Mutating a minibinder against a cupin domain-containing protein from Myxococcota

Target sequence: MPDQIDDIVALSPDVHSVLFENAAIRVLKVAVKPGAKVPMHTNPENINYVLKPGTLRLINPDQSFVDVSVSEGQVIPAPVGKHAVENVGETEVQTICIELKA

Starting binder: MSLEDIFSEEELKIIMRLDELLGKIPKSGGDPKDEFIELASQLDDPALAEFFIAVYEKLVKRLKEKKS

Predicted structure:
Amino acid sequence: MPDQIDDIVALSPDVHSVLFENAAIRVLKVAVKPGAKVPMHTNPENINYVLKPGTLRLINPDQSFVDVSVSEGQVIPAPVGKHAVENVGETEVQTICIELKA
Amino acid sequence: MSLEDIFSEEELKIIMRLDELLGKIPKSGGDPKDEFIELASQLDDPALAEFFIAVYEKLVKRLKEKKS
């Protein structure tokens, strides 16, 4: 069974702010400054649209990780999942994230 | 900060219509998929159109799965 969904805005308010919310979705502005870390959390299914590019380290619960470079205009769907995030690049990564509630 | 700080007026119309179209799907039994795709295709930015279409498709899939 998957872990319960975390409220990433509550866990990481310096990175995530709410732009819009209704019964079906929550829309977040995500801004990850160089060196910023988002602690291990379980996300609902979501889709990100990249506003400003950079390189993020996605850290799995077993402490393995992958570094992903994201580009302006990239659309990144993600399933329900658990990870931590670190900006390992030198630029601030910005996205619009839409979380699916239903 | 607000949606207007990030999205153009045309893009905001698409976001606001996403909620409207989802309300039609759960209650009416109709499927406005072609209507939504046409609205998103009005955007000049194909990556942003892709983004909104991807969100819509996942929401429709989730609504269908709730019935099972």

The site is a largely hydrophobic face of the target's beta strands, including Phe20, Ile47, Tyr49, Val75, Ile96, Ile98 and Leu100, with acidic Glu45 in an adjoining loop. The 68-residue binder covers it mainly with helix 3, helped by helix 1 and the N-terminal loop. All structures and changes in binding described here come from computation, not measurement. Each mutant is compared with the reference, the best design so far.

What does p.Leu48Val do in binder helix 3?

Prediction: The mutant ranks worse and is dropped. Leucine rests against target Tyr49, whereas the valine mutant cannot be placed reliably. Valine's shorter reach and lower helix propensity may both contribute.

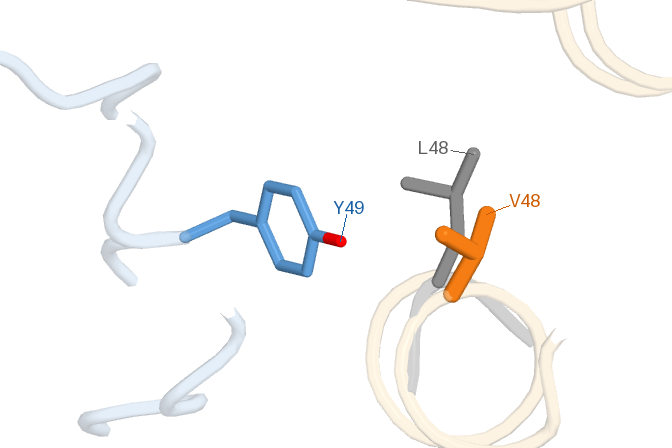
The p.Leu48Val site, with the old side chain gray, the new one orange and target Tyr49 blue. Dashes in these pictures mark polar contacts in a single prediction; a bond that most other predictions lack is treated as absent in the text.

How does p.Lys58Arg, further along helix 3, fare?

Prediction: It is predicted to bind better and becomes the reference. Lysine pairs with target Glu45 and touches Ile47 and Leu100. Arginine here lies against target Ile47 and Pro77 without that salt bridge, so its broad guanidinium group may simply pack better.

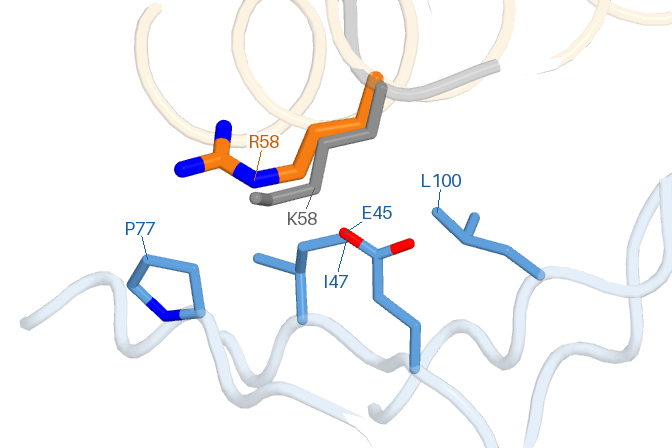
Mutation p.Lys58Arg beside target Glu45, Ile47, Pro77 and Leu100.

What follows from p.Arg58Tyr?

Prediction: Predicted binding is greatly reduced, so arginine stays. No dependable arrangement of the complex emerges. A rigid, neutral ring may be unable to follow arginine's path along target Ile47 and Pro77.

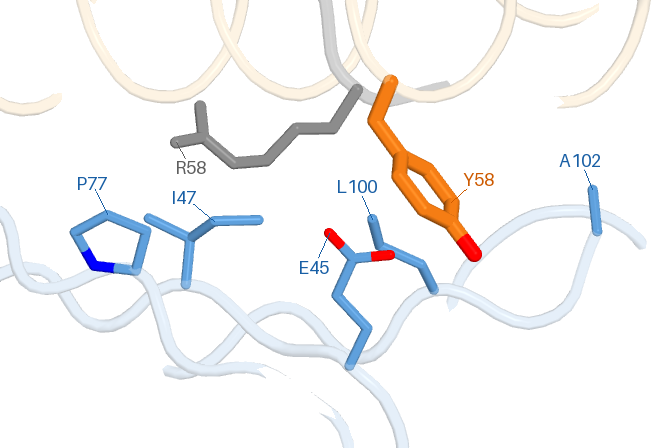
Mutant p.Arg58Tyr laid onto the earlier pose, near target Glu45, Ile47 and Pro77.

What is the effect of p.Arg62Lys, late in helix 3?

Prediction: The mutation is computed to be favorable and is kept. Lysine preserves the salt bridge to target Glu45 and the packing on Leu100 and Ala102, but loses a hydrogen bond to the Ala102 backbone. Elsewhere, binder helix 1 gains contacts with target Phe20, Asn22 and Ile25 while other contacts lapse, so the benefit may come from a shift in seating.

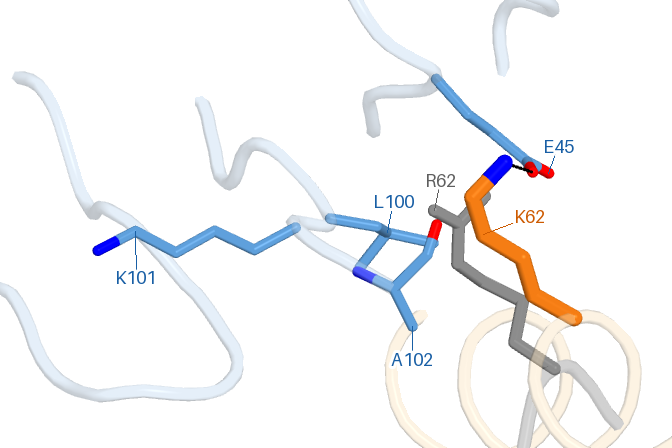
Mutation p.Arg62Lys with target Glu45, Leu100 and Ala102.

How does p.Met1Glu at the binder's N-terminus compare?

Prediction: It ranks better and is carried forward. Methionine has no lasting contact in the reference, while glutamate makes a backbone hydrogen bond with target Lys29. A negative charge plausibly suits that lysine too.

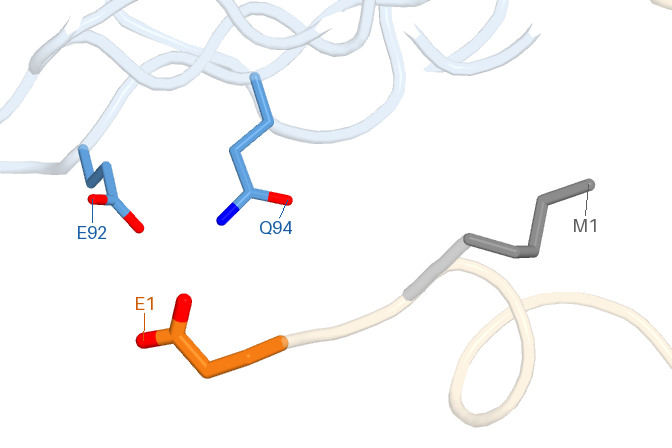
Mutation p.Met1Glu near target Glu92 and Gln94, with the old binder laid onto the new pose.

What happens with p.Phe51His in helix 3?

Prediction: It is predicted to destabilize the complex greatly and is discarded. Phenylalanine sits among target Ile47, Asn48, Tyr49, Val75, Ile96 and Ile98. The mutant's placement is uncertain, but a smaller, polar ring probably matches this greasy patch poorly.

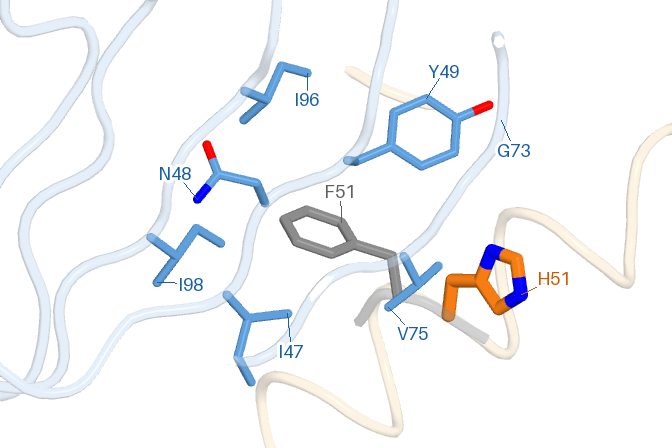
Mutant p.Phe51His laid onto the earlier pose, among target Ile47, Tyr49, Val75, Ile96 and Ile98.

Where does p.Arg58Met rank?

Prediction: It ranks far worse, and arginine remains. In the current reference, arginine forms a salt bridge with target Glu45 and touches Ile47. Methionine yields no trustworthy pose, perhaps because it offers length without charge.

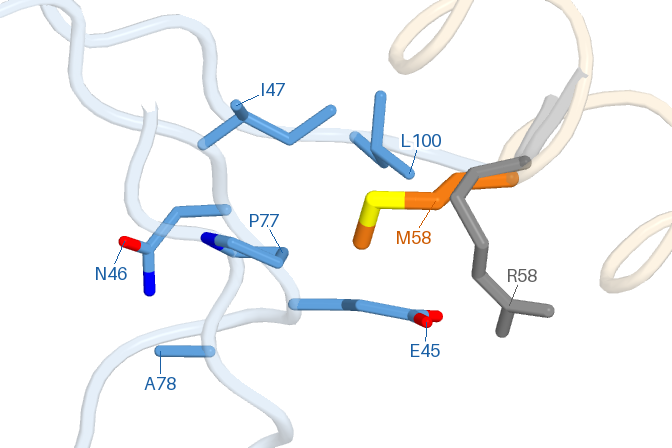
Mutation p.Arg58Met near target Glu45, Ile47, Pro77 and Leu100.

What does a larger side chain do in p.Leu48Trp?

Prediction: It is computed to be strongly unfavorable, so leucine stays. Both residues touch target Tyr49. Contacts with target Phe20 appear elsewhere, but binder Ile6 leaves target Leu51, and binder Asp19 loses its links to target Asn22 and Ile25. The bulky indole may push the binder out of position.

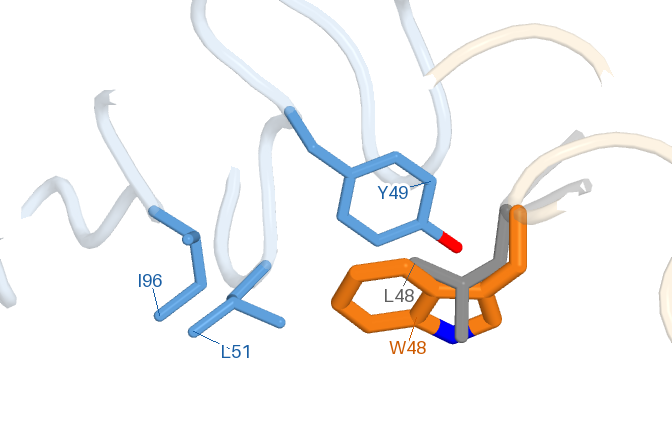
Mutation p.Leu48Trp with target Tyr49, Leu51 and Ile96.

How do p.Glu1Met, p.Glu50Arg and p.Lys62Gln act together?

Prediction: This mutant is predicted to bind far worse and is set aside. Methionine only grazes target Lys29, and arginine gives up the contact of binder Glu50, in helix 3, with target Val75. Glutamine replaces the salt bridge to target Glu45 with a hydrogen bond. Any of these losses could matter.

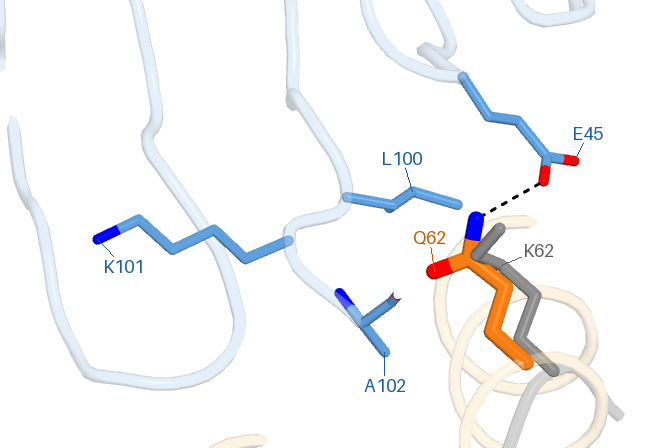
Mutation p.Lys62Gln beside target Glu45, Leu100 and Ala102.

What about p.Gly23Phe in helix 1, with p.Ala54Phe and p.Arg58His in helix 3?

Prediction: The combination ranks far worse and is not kept. In the reference, binder Gly23 skims target Asn22 and Ala24, binder Ala54 has no steady partner, and binder Arg58 pairs with target Glu45. The mutant cannot be positioned with confidence, leaving added bulk and lost charge as possible causes.

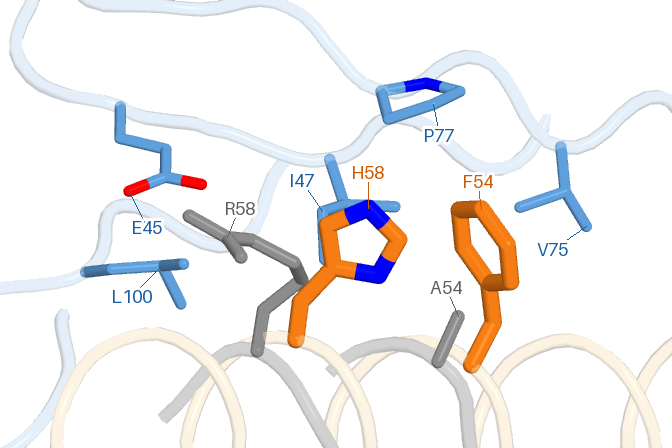
Mutations p.Arg58His and p.Ala54Phe near target Glu45, Ile47, Val75 and Pro77.

What does p.Pro26Ala do in helix 1?

Prediction: Predicted binding is reduced, and proline is retained. Its ring rests on target Ala24, a contact alanine does not sustain. Binder Asp19 and Leu22 also leave target Ile25, suggesting that proline helps seat this helix.

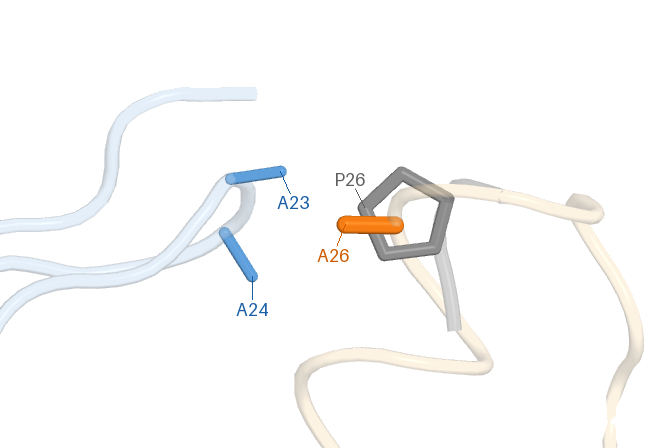
Mutation p.Pro26Ala beside target Ala23 and Ala24.

How does p.Phe51Leu fare?

Prediction: It is predicted to bind far worse, so phenylalanine stays. Leucine still meets target Ile47, Tyr49, Val75 and Ile98 but misses Asn48 and Ile96. Taken with the histidine result, this suggests that the patch needs both size and hydrophobicity.

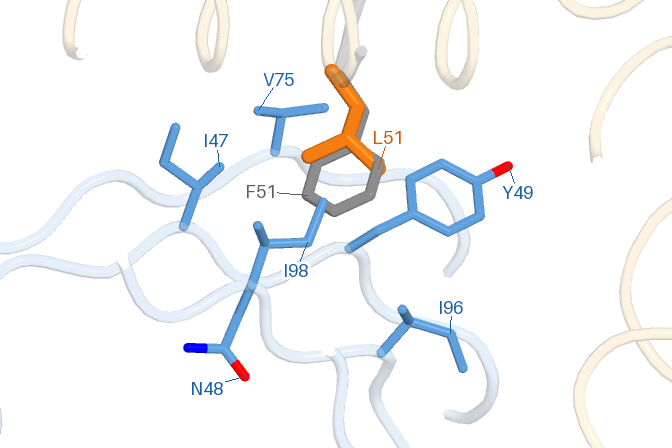
Mutation p.Phe51Leu among target Ile47, Asn48, Tyr49, Val75, Ile96 and Ile98.

What does p.Ala54Phe do alone?

Prediction: It is computed to be strongly unfavorable and is dropped. Alanine makes no persistent target contact, yet phenylalanine leaves the complex without a reliable pose, possibly for lack of room. This mutation could account for the earlier triple mutant's result, though it does not clear the other two.

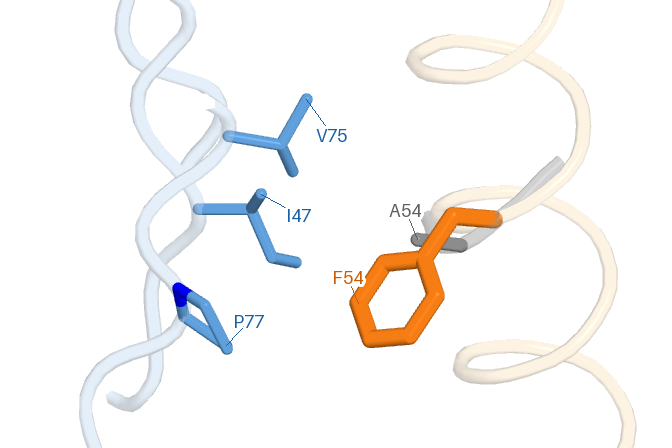
Mutation p.Ala54Phe near target Ile47, Val75 and Pro77.

What follows from p.Leu63Val, near the end of helix 3?

Prediction: The mutant ranks worse, leaving the reference as it is. Leucine packs against target Ala102, which valine only brushes, probably because it is shorter. Binder Asp19 also loses touch with target Ile25.

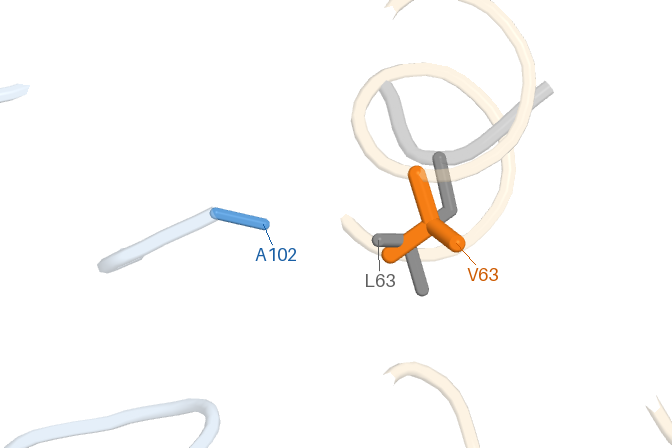
Mutation p.Leu63Val beside target Ala102.

How does p.Leu3Val in the N-terminal loop compare?

Prediction: Predicted binding is reduced, so leucine remains. Valine keeps the contact with target Leu19 and adds Phe20. Other contacts also form, while helix 1 loses its packing on target Ile25. These mixed changes do not clearly explain the result.

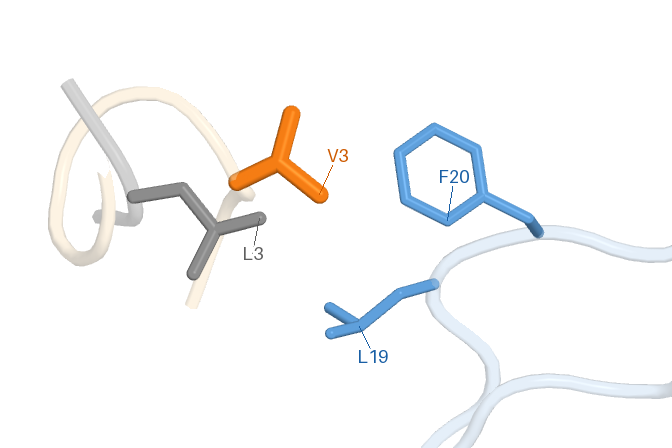
Mutation p.Leu3Val by target Leu19 and Phe20, with the old binder laid onto the new pose.

What happens when p.Arg58Lys restores the starting residue?

Prediction: The reversion ranks far worse and is rejected. Lysine keeps the salt bridge to target Glu45 and the contact with Ile47, and adds Leu100, but helix 1 slips off target Ile25. Positive charge alone thus seems insufficient, and arginine's shape may matter.

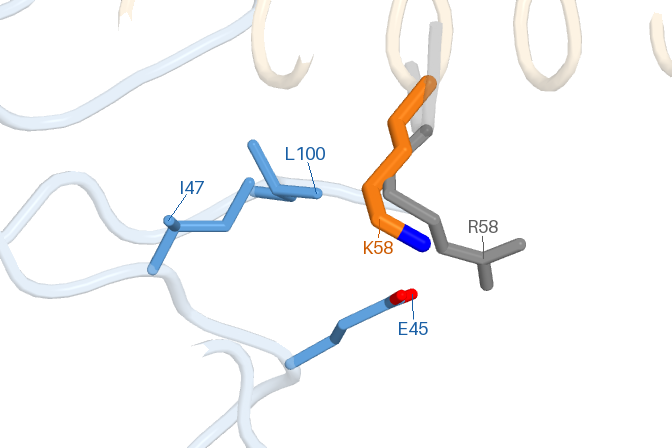
Mutation p.Arg58Lys with target Glu45, Ile47 and Leu100.

What is the effect of p.Asp19Leu in helix 1?

Prediction: It is predicted to stabilize the complex greatly and gives the new reference. Both residues touch target Phe20 and make a backbone hydrogen bond with Asn22, and leucine actually loses the contact with target Ile25. The contacts alone do not explain the gain. A likely reason is that leucine avoids the cost of stripping water from a carboxylate beside hydrophobic side chains.

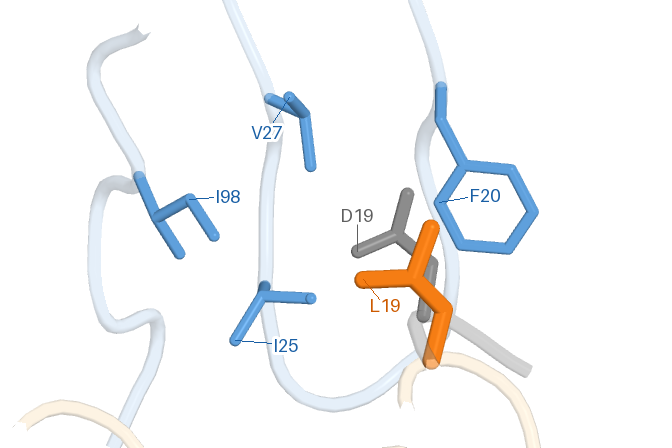
Mutation p.Asp19Leu near target Phe20, Ile25, Val27 and Ile98.

How do the loop mutations p.Ser2Thr and p.Pro32Tyr act with p.Lys27Glu in helix 1?

Prediction: The mutant ranks better, and all three are kept. Threonine, like serine, only skims target Leu19, and binder positions 27 and 32 make no steady target contact before or after. Binder Arg58 and Leu59 gain packing on target Leu100 as other contacts fade, including that of Arg58 with target Ile47. The effect may be indirect and cannot be assigned to one mutation.

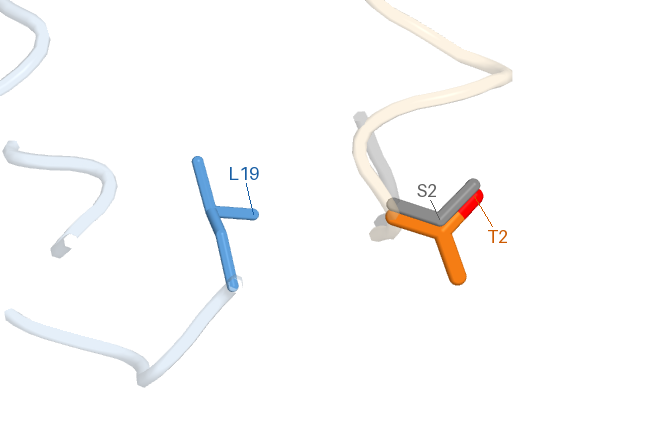
Mutation p.Ser2Thr beside target Leu19.

The best design carries p.Met1Glu, p.Ser2Thr, p.Asp19Leu, p.Lys27Glu, p.Pro32Tyr, p.Lys58Arg and p.Arg62Lys. It ranks far better than the start, and its interface is modelled with confidence.

Final binder: ETLEDIFSEEELKIIMRLLELLGKIPESGGDYKDEFIELASQLDDPALAEFFIAVYERLVKKLKEKKS

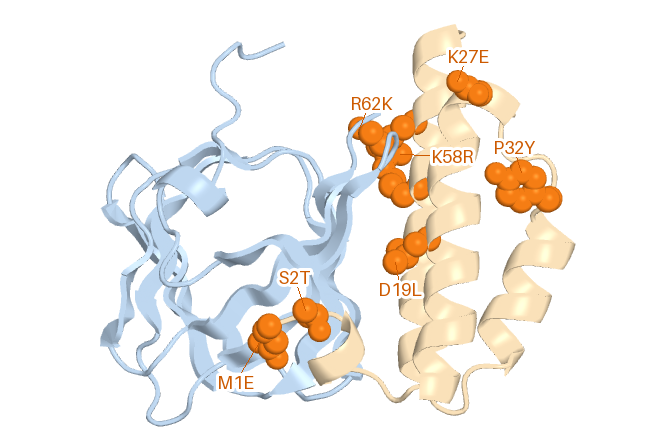
The final complex, with the target pale blue, the binder pale orange and side chains that differ from the start as orange spheres.

For this target, the predictions favor a large, nonpolar aromatic ring at binder position 51, covering the patch around target Ile47, Tyr49 and Ile96. They prefer leucine to aspartate at binder position 19, against target Phe20. Around these, they favor leucine at binder positions 3, 48 and 63 and proline at 26, meeting target Leu19, Tyr49, Ala102 and Ala24 respectively. Charge is favored at the edges, where binder Arg58 and Lys62 pair with target Glu45, and binder Glu1 with target Lys29.

On the binder, the predictions argue against a smaller or more polar residue at position 51, bulky rings at 48 or 54, and valine at 3, 48 or 63. They also disfavor every replacement tried for Arg58, even lysine.